# Substitutions in a minibinder against a DUF6894 domain-containing protein

The target was a DUF6894 domain-containing protein from Methylobacterium.

Target sequence: MRVFFFHLRTPSHLERDDIGVELAGIEAAYLEACRTIPSLSVELGCKGANPYRHAFEITDAAGTPLIEVPFPEVLDRGRRPVPPASAAQHRKVAATMERTAELIASIRAERAALNATLAETRRLLAEVRQASASRSG

Starting binder sequence: PSREERIRAFMEEIMREFLEFERVLDEIERDGGRESLDELEARMRANRRRVAETGRRHERLRRLIAAL

Modelled complex:
């Protein structure tokens, strides 16, 4: 059992879940979001909000983003329920988690490479400026 | 302008481009909760292409400076 946090992304802000829900895994968390979204969308509509502009951001206790569930994705599936624990659904959830982890790792790797390149560029620029200042015409 | 002044101006342009690419990475990371993975991955690929293009220009200029 793991604790999952269902933060609500609105057009203007993130409404944080400070309580969390204990669930068996990411599959169960995704299905819990799918179960909750229709009723929450009715509540949002009653308050004048557009639920199609919302998403759940599901995180672990450390705040690490695990999966995003856009409300339109769930609401537009009204003909076809999302079955729990199917092999196909499990593979889809796992693939999404893997893609998210790869994107995060890519961002971190590219930032490190850019920082190294920026440091090299600054050093070369200082070299050119110093050579200019030292020369007599 | 002198050759050194032209080299300096070009290095400054390259530095600004790399800083912009870092800003784009910040935006992608910030926008992770608002956009689909497909959109974020596409933006990441586009930024990588721009980084590679600027990097080739940077490497050519680095070789010119070393030959001075």
């Amino acid at each position: 059992m793991r604790v999952f946090f269902f933060h609500l992304r609105t057009p203007s802000h993130l409404e944080r879940d400070d309580i969390g829900v204990e669930l068996a895994g990411i599959e169960a968390a995704y299905l819990e979001a799918c179960r909750t979204i229709p009723s929450l969308s009715v509540e949002l509509g009653c308050k004048g909000a557009n639920p199609y502009r919302h998403a759940f951001e599901i995180t672990d206790a450390a705040g690490t983003p695990l999966i995003e569930v856009p409300f339109p994705e769930v609401l537009d599936r009204g003909r076809r329920p999302v079955p729990p624990a199917s092999a196909a659904q499990h593979r889809k959830v796992a693939a999404t988690m893997e893609r998210t982890a790869e994107l995060i790792a890519s961002i971190r790797a590219e930032r490190a490479a850019l920082n190294a390149t920026l440091a090299e560029t600054r050093r070369l620029l200082a070299e050119v400026r110093q050579a200019s200042a030292s020369r007599s015409g | 302008p002198s050759r050194e002044e032209r080299i300096r101006a070009f290095m400054e342009e390259i530095m600004r481009e790399f800083l912009e690419f870092e800003r784009v990475l910040d935006e992608i990371e910030r926008d992770g909760g608002r956009e689909s993975l497909d959109e974020l991955e596409a933006r990441m690929r586009a930024n990588r292409r721009r980084v590679a293009e600027t990097g080739r220009r940077h490497e050519r200029l680095r070789r010119l400076i070393a030959a001075l």

All structures here were computed rather than measured, so every effect on binding is a prediction.

## 1. Position 32

The first candidate put isoleucine in place of Gly32, a binder loop residue with no steady hold on the target. It was predicted to bind far better than the starting design and became the incumbent, the design to build on and beat.

Ile32 settled against the target's Leu103 and Ile104. Glycine has no side chain to offer, so the gain probably came from covering this hydrophobic patch.

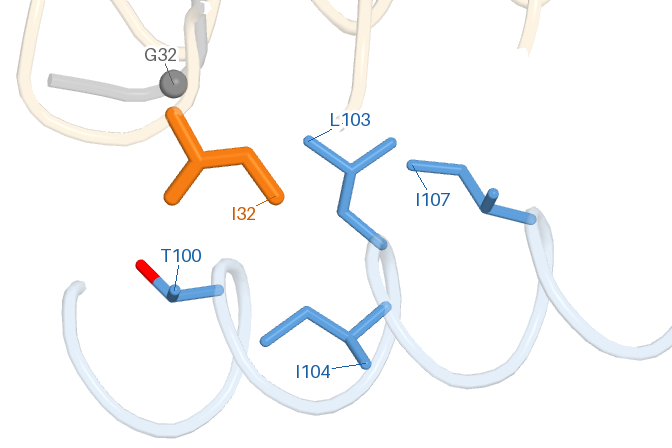
Isoleucine (orange) in place of Gly32 (gray), with target residues Thr100, Leu103, Ile104 and Ile107 in blue. Throughout, dashed lines are the polar contacts of just the one model drawn; the text goes by what most predictions agree on, which may be fewer bonds.

## 2. Positions 33 and 58

Next came valine in place of Gly33 and tyrosine in place of His58. The loop glycine had no lasting target contact, while His58, on the binder's second helix, touched the target's Glu120 and hydrogen-bonded to Thr121. This candidate was predicted to bind far worse and was dropped.

Val33 found no partner, and Tyr58 met the target's Thr117 and Leu124 and hydrogen-bonded to Glu120. Binder residues Ile32 and Met44 lost touch with target Leu103 and Glu110, respectively. Valine may have distorted a loop that needed glycine's flexibility, although this pairing could not assign the blame.

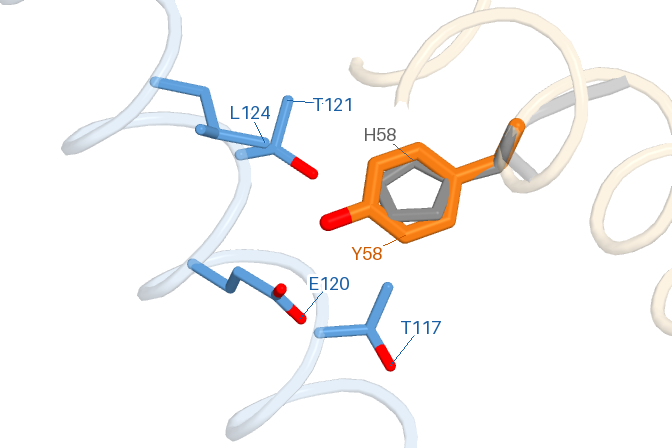
Tyrosine in place of His58, near target Thr117, Glu120, Thr121 and Leu124.

## 3. Positions 11 and 15

The binder's first helix received alanine in place of Met11 and isoleucine in place of Met15. Met11 had touched the target's Thr121, Leu124 and Leu125, and Met15 its Thr121 and Arg122. The result was predicted to bind better, and both substitutions were carried forward.

Ala11 kept only Leu125, whereas Ile15 retained its predecessor's partners and added target Leu118. The binder's Glu4 also gained a hydrogen bond to target Ser132. Compact side chains may have fitted the target helix more snugly than two flexible methionines, but neither substitution was tested alone.

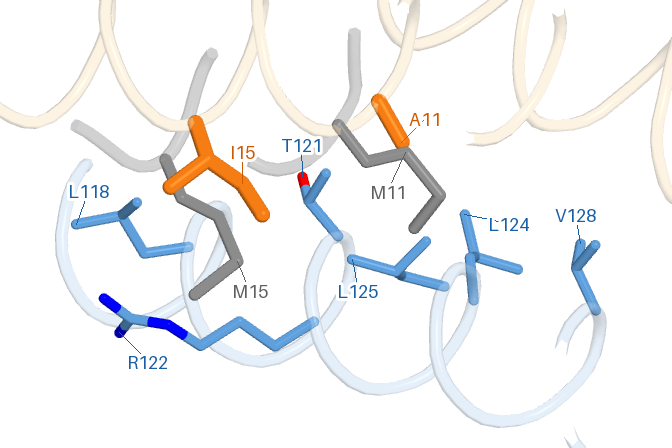
Alanine in place of Met11 and isoleucine in place of Met15, with target residues including Leu118, Thr121 and Leu125.

## 4. Positions 22 and 65

This candidate had leucine in place of Glu22 and valine in place of Ile65. On the first helix, Glu22 had only grazed the target's Arg111, Leu114, Asn115 and Leu118; on the second, Ile65 had rested on target Leu124 and Val128. Predicted to bind better, the candidate became the incumbent.

Leu22 nestled against Arg111, Leu114 and Asn115, while Val65 added target Glu127 to the old contacts. The binder's Ile7, Ile14 and Leu61 reached target Val128, Thr121 and Leu124, respectively, though Glu4 lost its new hydrogen bond. Closer packing along both helices plausibly explained the pair's advantage.

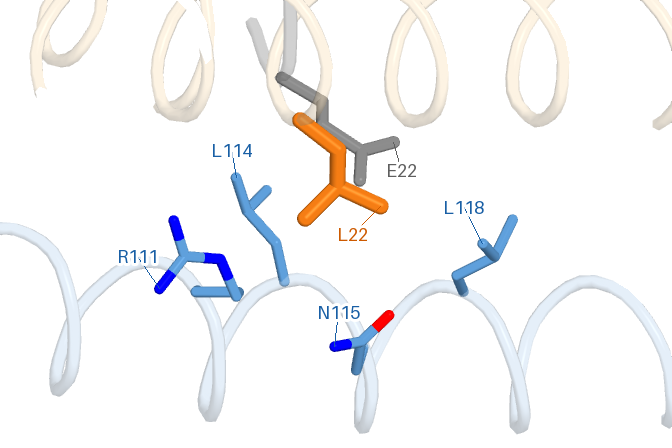
Leucine in place of Glu22, beside target Arg111, Leu114, Asn115 and Leu118.

## 5. Positions 8 and 58

Alanine in place of Arg8 was combined with tyrosine in place of His58. The first-helix arginine had leaned on the target's Leu125, and the histidine had touched its Thr117, Glu120 and Thr121, hydrogen-bonding to the latter two. Predicted binding was about the same, so the incumbent stayed.

Ala8 merely brushed target Leu125 and Val128. Tyr58 kept the packing without the hydrogen bonds, and the binder's Arg62 lost its salt bridge to Glu120. Those polar contacts seemed dispensable, which cast more suspicion on Val33 in candidate 2, though the incumbent had since changed.

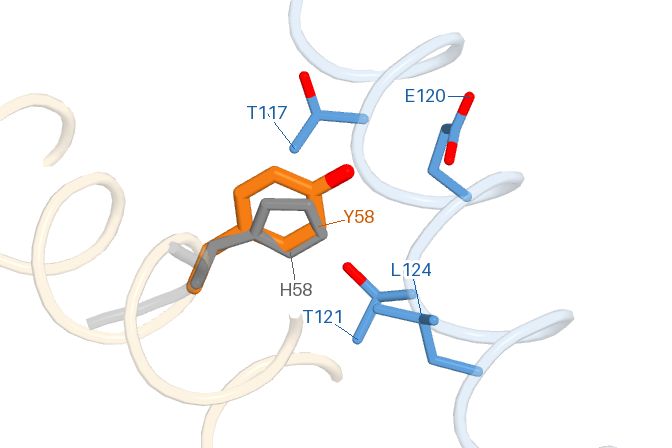
Tyrosine in place of His58, opposite target Thr117, Glu120, Thr121 and Leu124.

## 6. Positions 21 and 48

Here the binder took tyrosine in place of Phe21, which had contacted target Leu114 from the first helix, and methionine in place of Arg48, which had hydrogen-bonded to target Ser106 from the second. The candidate was predicted to bind no better or worse, and neither substitution was kept.

Tyr21 scarcely reached Leu114, and Met48 only skimmed target Glu110. Both contacts faded without evident cost, suggesting that these positions contributed little.

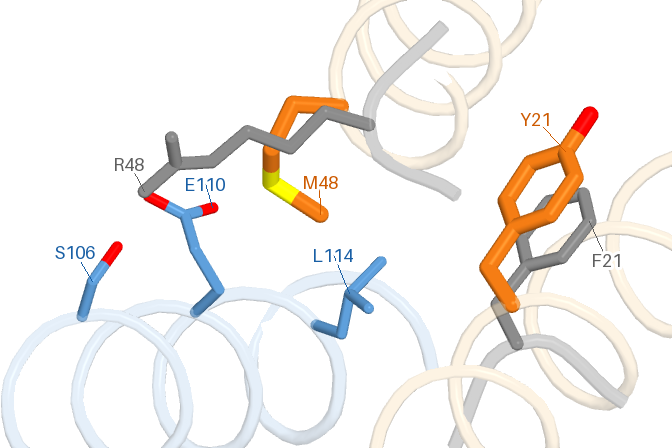
Tyrosine in place of Phe21 and methionine in place of Arg48, with target Ser106, Glu110 and Leu114.

## 7. Positions 44 and 62

The second helix received threonine in place of Met44 and lysine in place of Arg62. Met44 had spanned the target's Leu103, Ser106, Ile107 and Glu110, and Arg62 had formed a salt bridge with its Glu120. With predicted binding essentially unchanged, the incumbent remained.

The shorter Thr44 hardly reached methionine's partners, while Lys62 preserved the bridge and lay against target Glu120 and Leu124. Either methionine's packing mattered less than its extent suggested, or lysine compensated.

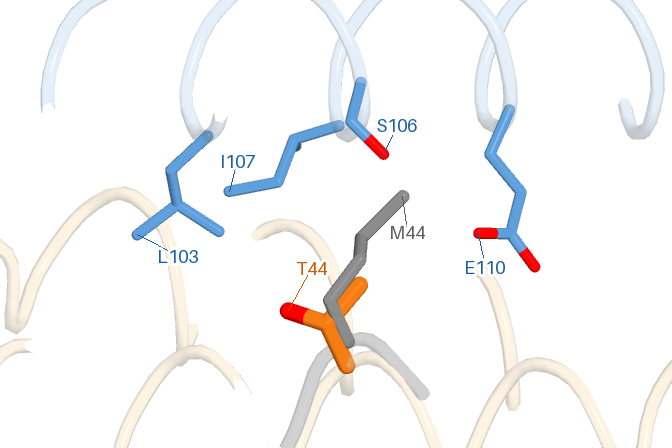
Threonine in place of Met44, facing target Leu103, Ser106, Ile107 and Glu110.

## 8. Positions 8 and 55

Alanine in place of Arg8 returned, now with alanine in place of Gly55. Arg8 had touched target Leu125, while Gly55, in the second helix, had no regular partner. This version was predicted to bind about as well as the incumbent and was set aside.

Ala8 again made only glancing contact, Ala55 made no steady one, and the binder's Glu4 reached target Ser132. Alanine generally suits helices better than glycine, but no net benefit appeared.

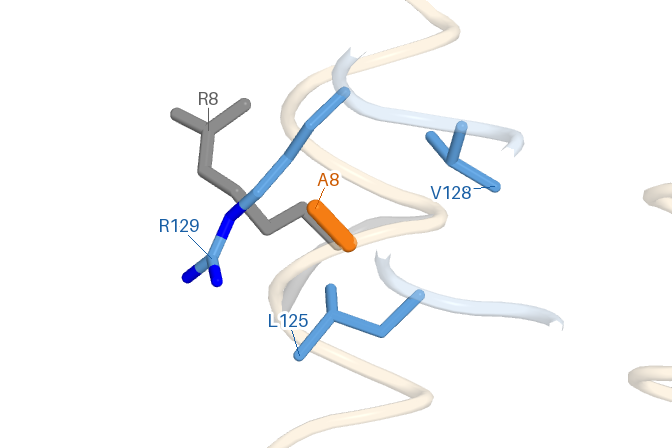
Alanine in place of Arg8, near target Leu125, Val128 and Arg129.

## 9. Positions 12 and 36

This candidate carried lysine in place of Glu12 and asparagine in place of Ser36. From the first helix, Glu12 had touched target Leu125 and formed a salt bridge with Arg129; the loop serine had grazed target Arg9 and Glu57. Predicted binding held level, and the incumbent stood.

Lys12 brought a positive charge close to the positive Arg129, and Asn36 had no steady contact. The binder's Glu4 and Arg8 gained packing against target Val128. That may have offset the repulsion, or water may have screened the charges.

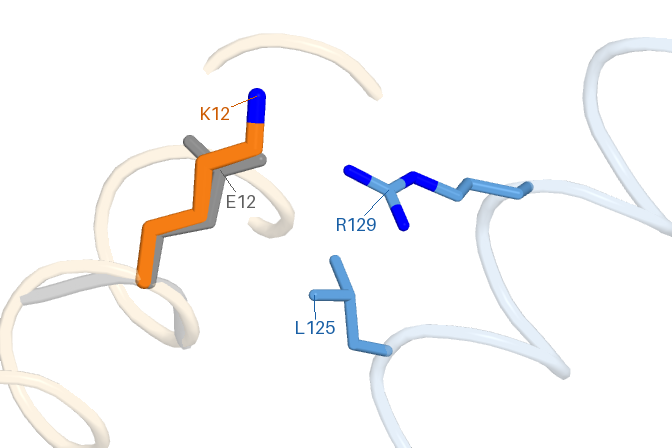
Lysine in place of Glu12, with target Leu125 and Arg129.

## 10. Positions 22 and 65

Tryptophan in place of Leu22 came with methionine in place of Val65. Leu22 had sat against the target's Arg111, Leu114 and Asn115, and Val65 against its Leu124, Glu127 and Val128. The candidate was predicted to bind worse and was discarded.

Both larger residues kept the same partners. However, the binder's Glu29 lost a salt bridge with target Arg108, and its Leu68 lost contact with Val128. Extra bulk at one or both sites may have nudged the helices away from the target.

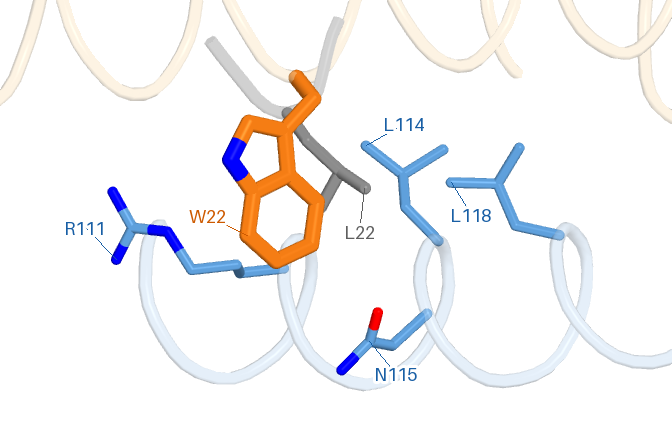
Tryptophan in place of Leu22, beside target Arg111, Leu114, Asn115 and Leu118.

## 11. Positions 22 and 25

The first helix took asparagine in place of Leu22 and lysine in place of Leu25. Leu22 had contacted target Arg111, Leu114 and Asn115, and Leu25 target Glu110 and Arg111. The candidate was predicted to bind much like the incumbent, which was retained.

Asn22 still touched Leu114 and added a hydrogen bond to Asn115, while Lys25 kept leucine's partners. Asparagine is close to leucine in size and lysine has a long hydrocarbon stem, which may explain why these polar residues fitted.

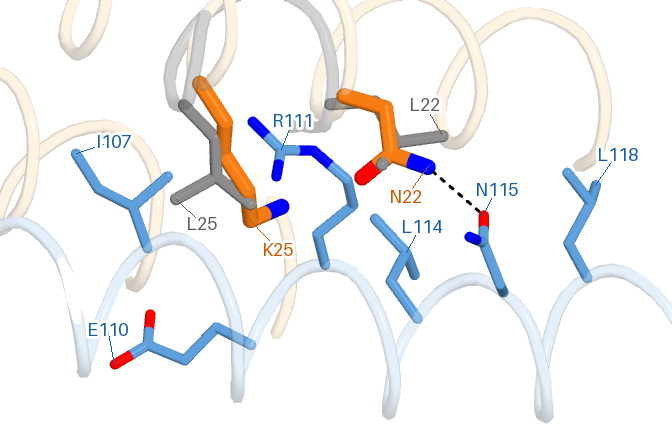
Asparagine in place of Leu22 and lysine in place of Leu25, with target residues including Glu110, Arg111, Leu114 and Asn115.

## 12. Positions 32 and 48

Valine in place of Ile32 was paired with serine in place of Arg48. Ile32 had covered the target's Leu103 and Ile104, and Arg48 had hydrogen-bonded to its Ser106. No clear difference in binding was predicted, so neither was adopted.

Val32 held on to Ile104 alone, and Ser48 hydrogen-bonded to target Glu110. A smaller branched hydrophobic residue was apparently enough to anchor the loop.

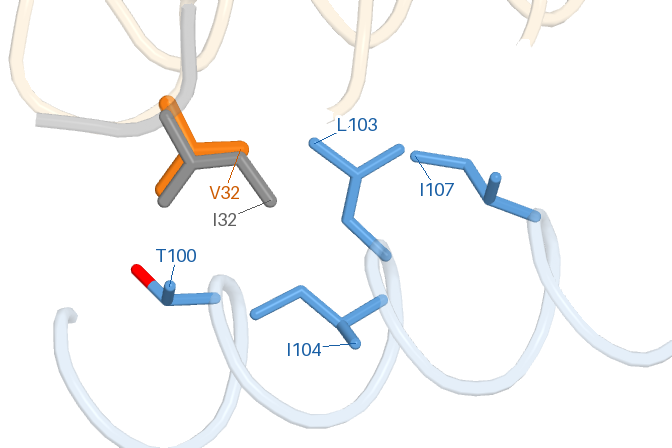
Valine in place of Ile32, near target Thr100, Leu103, Ile104 and Ile107.

## 13. Positions 48 and 52

Serine in place of Arg48 was next joined by arginine in place of Ala52, one turn along the second helix. Arg48 had bonded to target Ser106, whereas Ala52 had no consistent contact. This candidate was predicted to bind comparably and did not displace the incumbent.

Ser48 again hydrogen-bonded to target Glu110, which the binder's Val51 now also touched. Despite its length, Arg52 found no lasting partner and so probably had little influence.

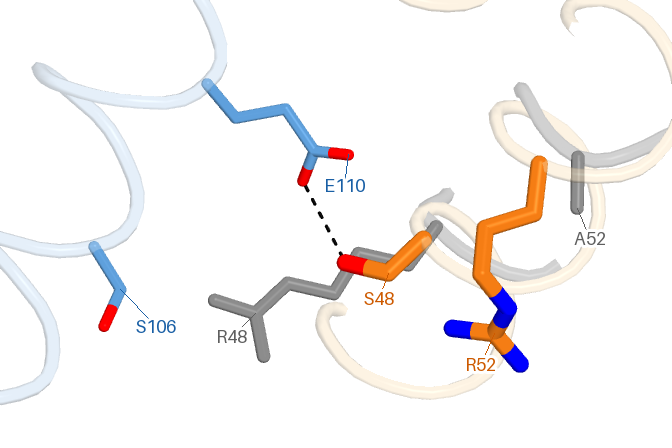
Serine in place of Arg48 and arginine in place of Ala52, with target Ser106 and Glu110.

## 14. Positions 21 and 26

Tryptophan in place of Phe21 and threonine in place of Asp26 altered the first helix. Phe21 had touched target Leu114, and Asp26 had formed a salt bridge with target Arg111. The binding prediction hardly moved, leaving the incumbent in place.

Trp21 only brushed Leu114, so the larger ring brought no extra packing. Thr26 hydrogen-bonded to Arg111, perhaps replacing enough of the lost charge pairing.

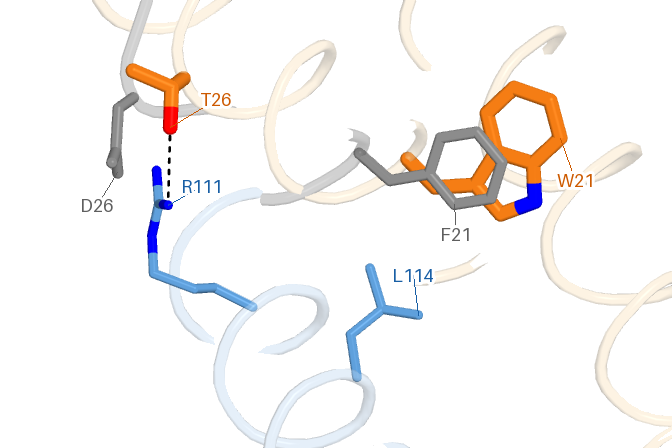
Tryptophan in place of Phe21 and threonine in place of Asp26, beside target Arg111 and Leu114.

## 15. Positions 51 and 58

The second helix received serine in place of Val51 and tyrosine in place of His58. Val51 had rested on target Leu114, and His58 had touched target Thr117 and hydrogen-bonded to Glu120 and Thr121. Binding was predicted to be similar, and the pair was not kept.

Ser51 traded packing for a hydrogen bond to target Glu110, possibly an even exchange. As in candidate 5, Tyr58 packed without hydrogen bonds and the binder's Arg62 lost its bridge. The bridge from binder Glu29 to target Arg108 also vanished, so its loss alone was unlikely to explain candidate 10.

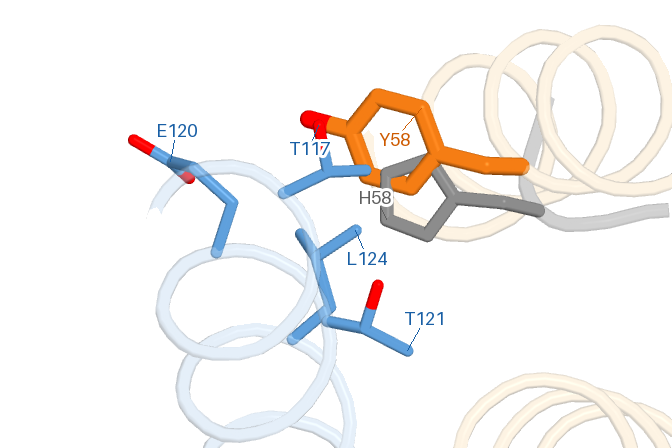
Tyrosine in place of His58, alongside target Thr117, Glu120, Thr121 and Leu124.

## 16. Positions 51 and 62

Asparagine in place of Val51 accompanied lysine in place of Arg62. The valine had touched target Leu114, and the arginine had paired with target Glu120. The candidate was predicted to bind about equally well, and the incumbent held.

Asn51 stayed against Leu114, while Lys62 kept the salt bridge and reached target Leu124. Each replacement seemed able to do its predecessor's job.

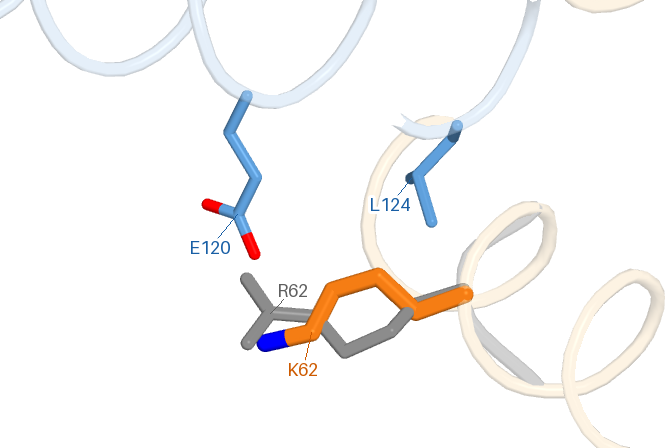
Lysine in place of Arg62, with target Glu120 and Leu124.

## 17. Position 48

Threonine in place of Arg48, the hydrogen-bond partner of target Ser106, was tried alone. It was predicted to bind neither better nor worse and was not carried forward.

Like serine, Thr48 hydrogen-bonded to target Glu110. This single substitution gave the cleanest indication that the position needed neither arginine's length nor its charge.

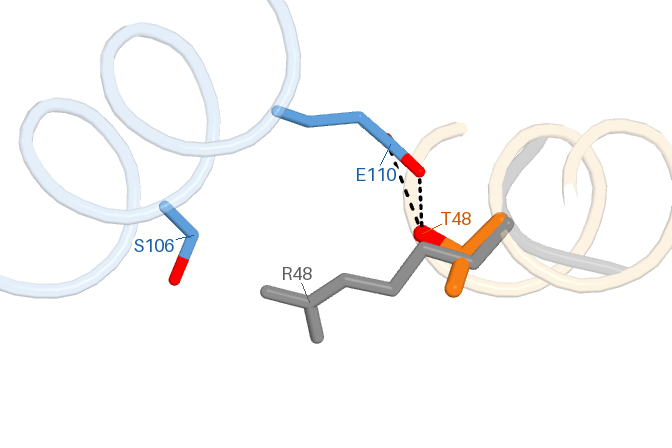
Threonine in place of Arg48, near target Ser106 and Glu110.

## The best design and what the predictions favor

Candidate 4 was the best overall and was predicted to bind far better than the start. Its substitutions gave it Ala11, Ile15, Leu22, Ile32 and Val65, and its interface was modelled with confidence.

Final binder sequence: PSREERIRAFAEEIIREFLEFLRVLDEIERDIGRESLDELEARMRANRRRVAETGRRHERLRRLVAAL

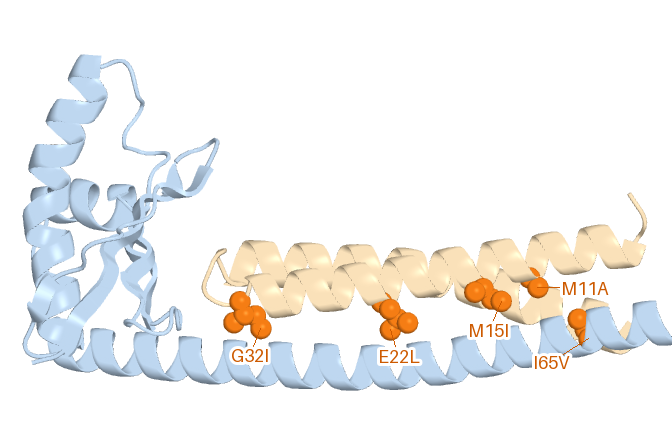
The final complex, with the target in pale blue, the binder in pale orange and side chains that differ from the start as orange spheres.

The predictions favored two binder helices laying a largely hydrophobic face along the target's helical stretch from Thr96 to Arg135. The clearest preference was for a branched hydrophobic residue, isoleucine or valine, at binder position 32, beside target Leu103 and Ile104. Small or medium nonpolar side chains were favored at binder positions 11, 15, 22 and 65, although that evidence came from pairs, and asparagine was also tolerated at 22. The binder's Phe18, Leu19, Leu37 and Leu40 supplied further packing but were never varied.

Acidic binder residues faced the target's Arg99, Arg108, Arg111, Arg129 and Arg135, yet several individual salt bridges were lost at little predicted cost. Binder positions 8, 21, 48, 51 and 62 accepted the alternatives tried. The combinations to avoid were extra bulk at 22 and 65, and valine in place of Gly33 together with tyrosine in place of His58. Since that tyrosine was tolerated in other candidates, the predictions argued chiefly for keeping the loop glycine.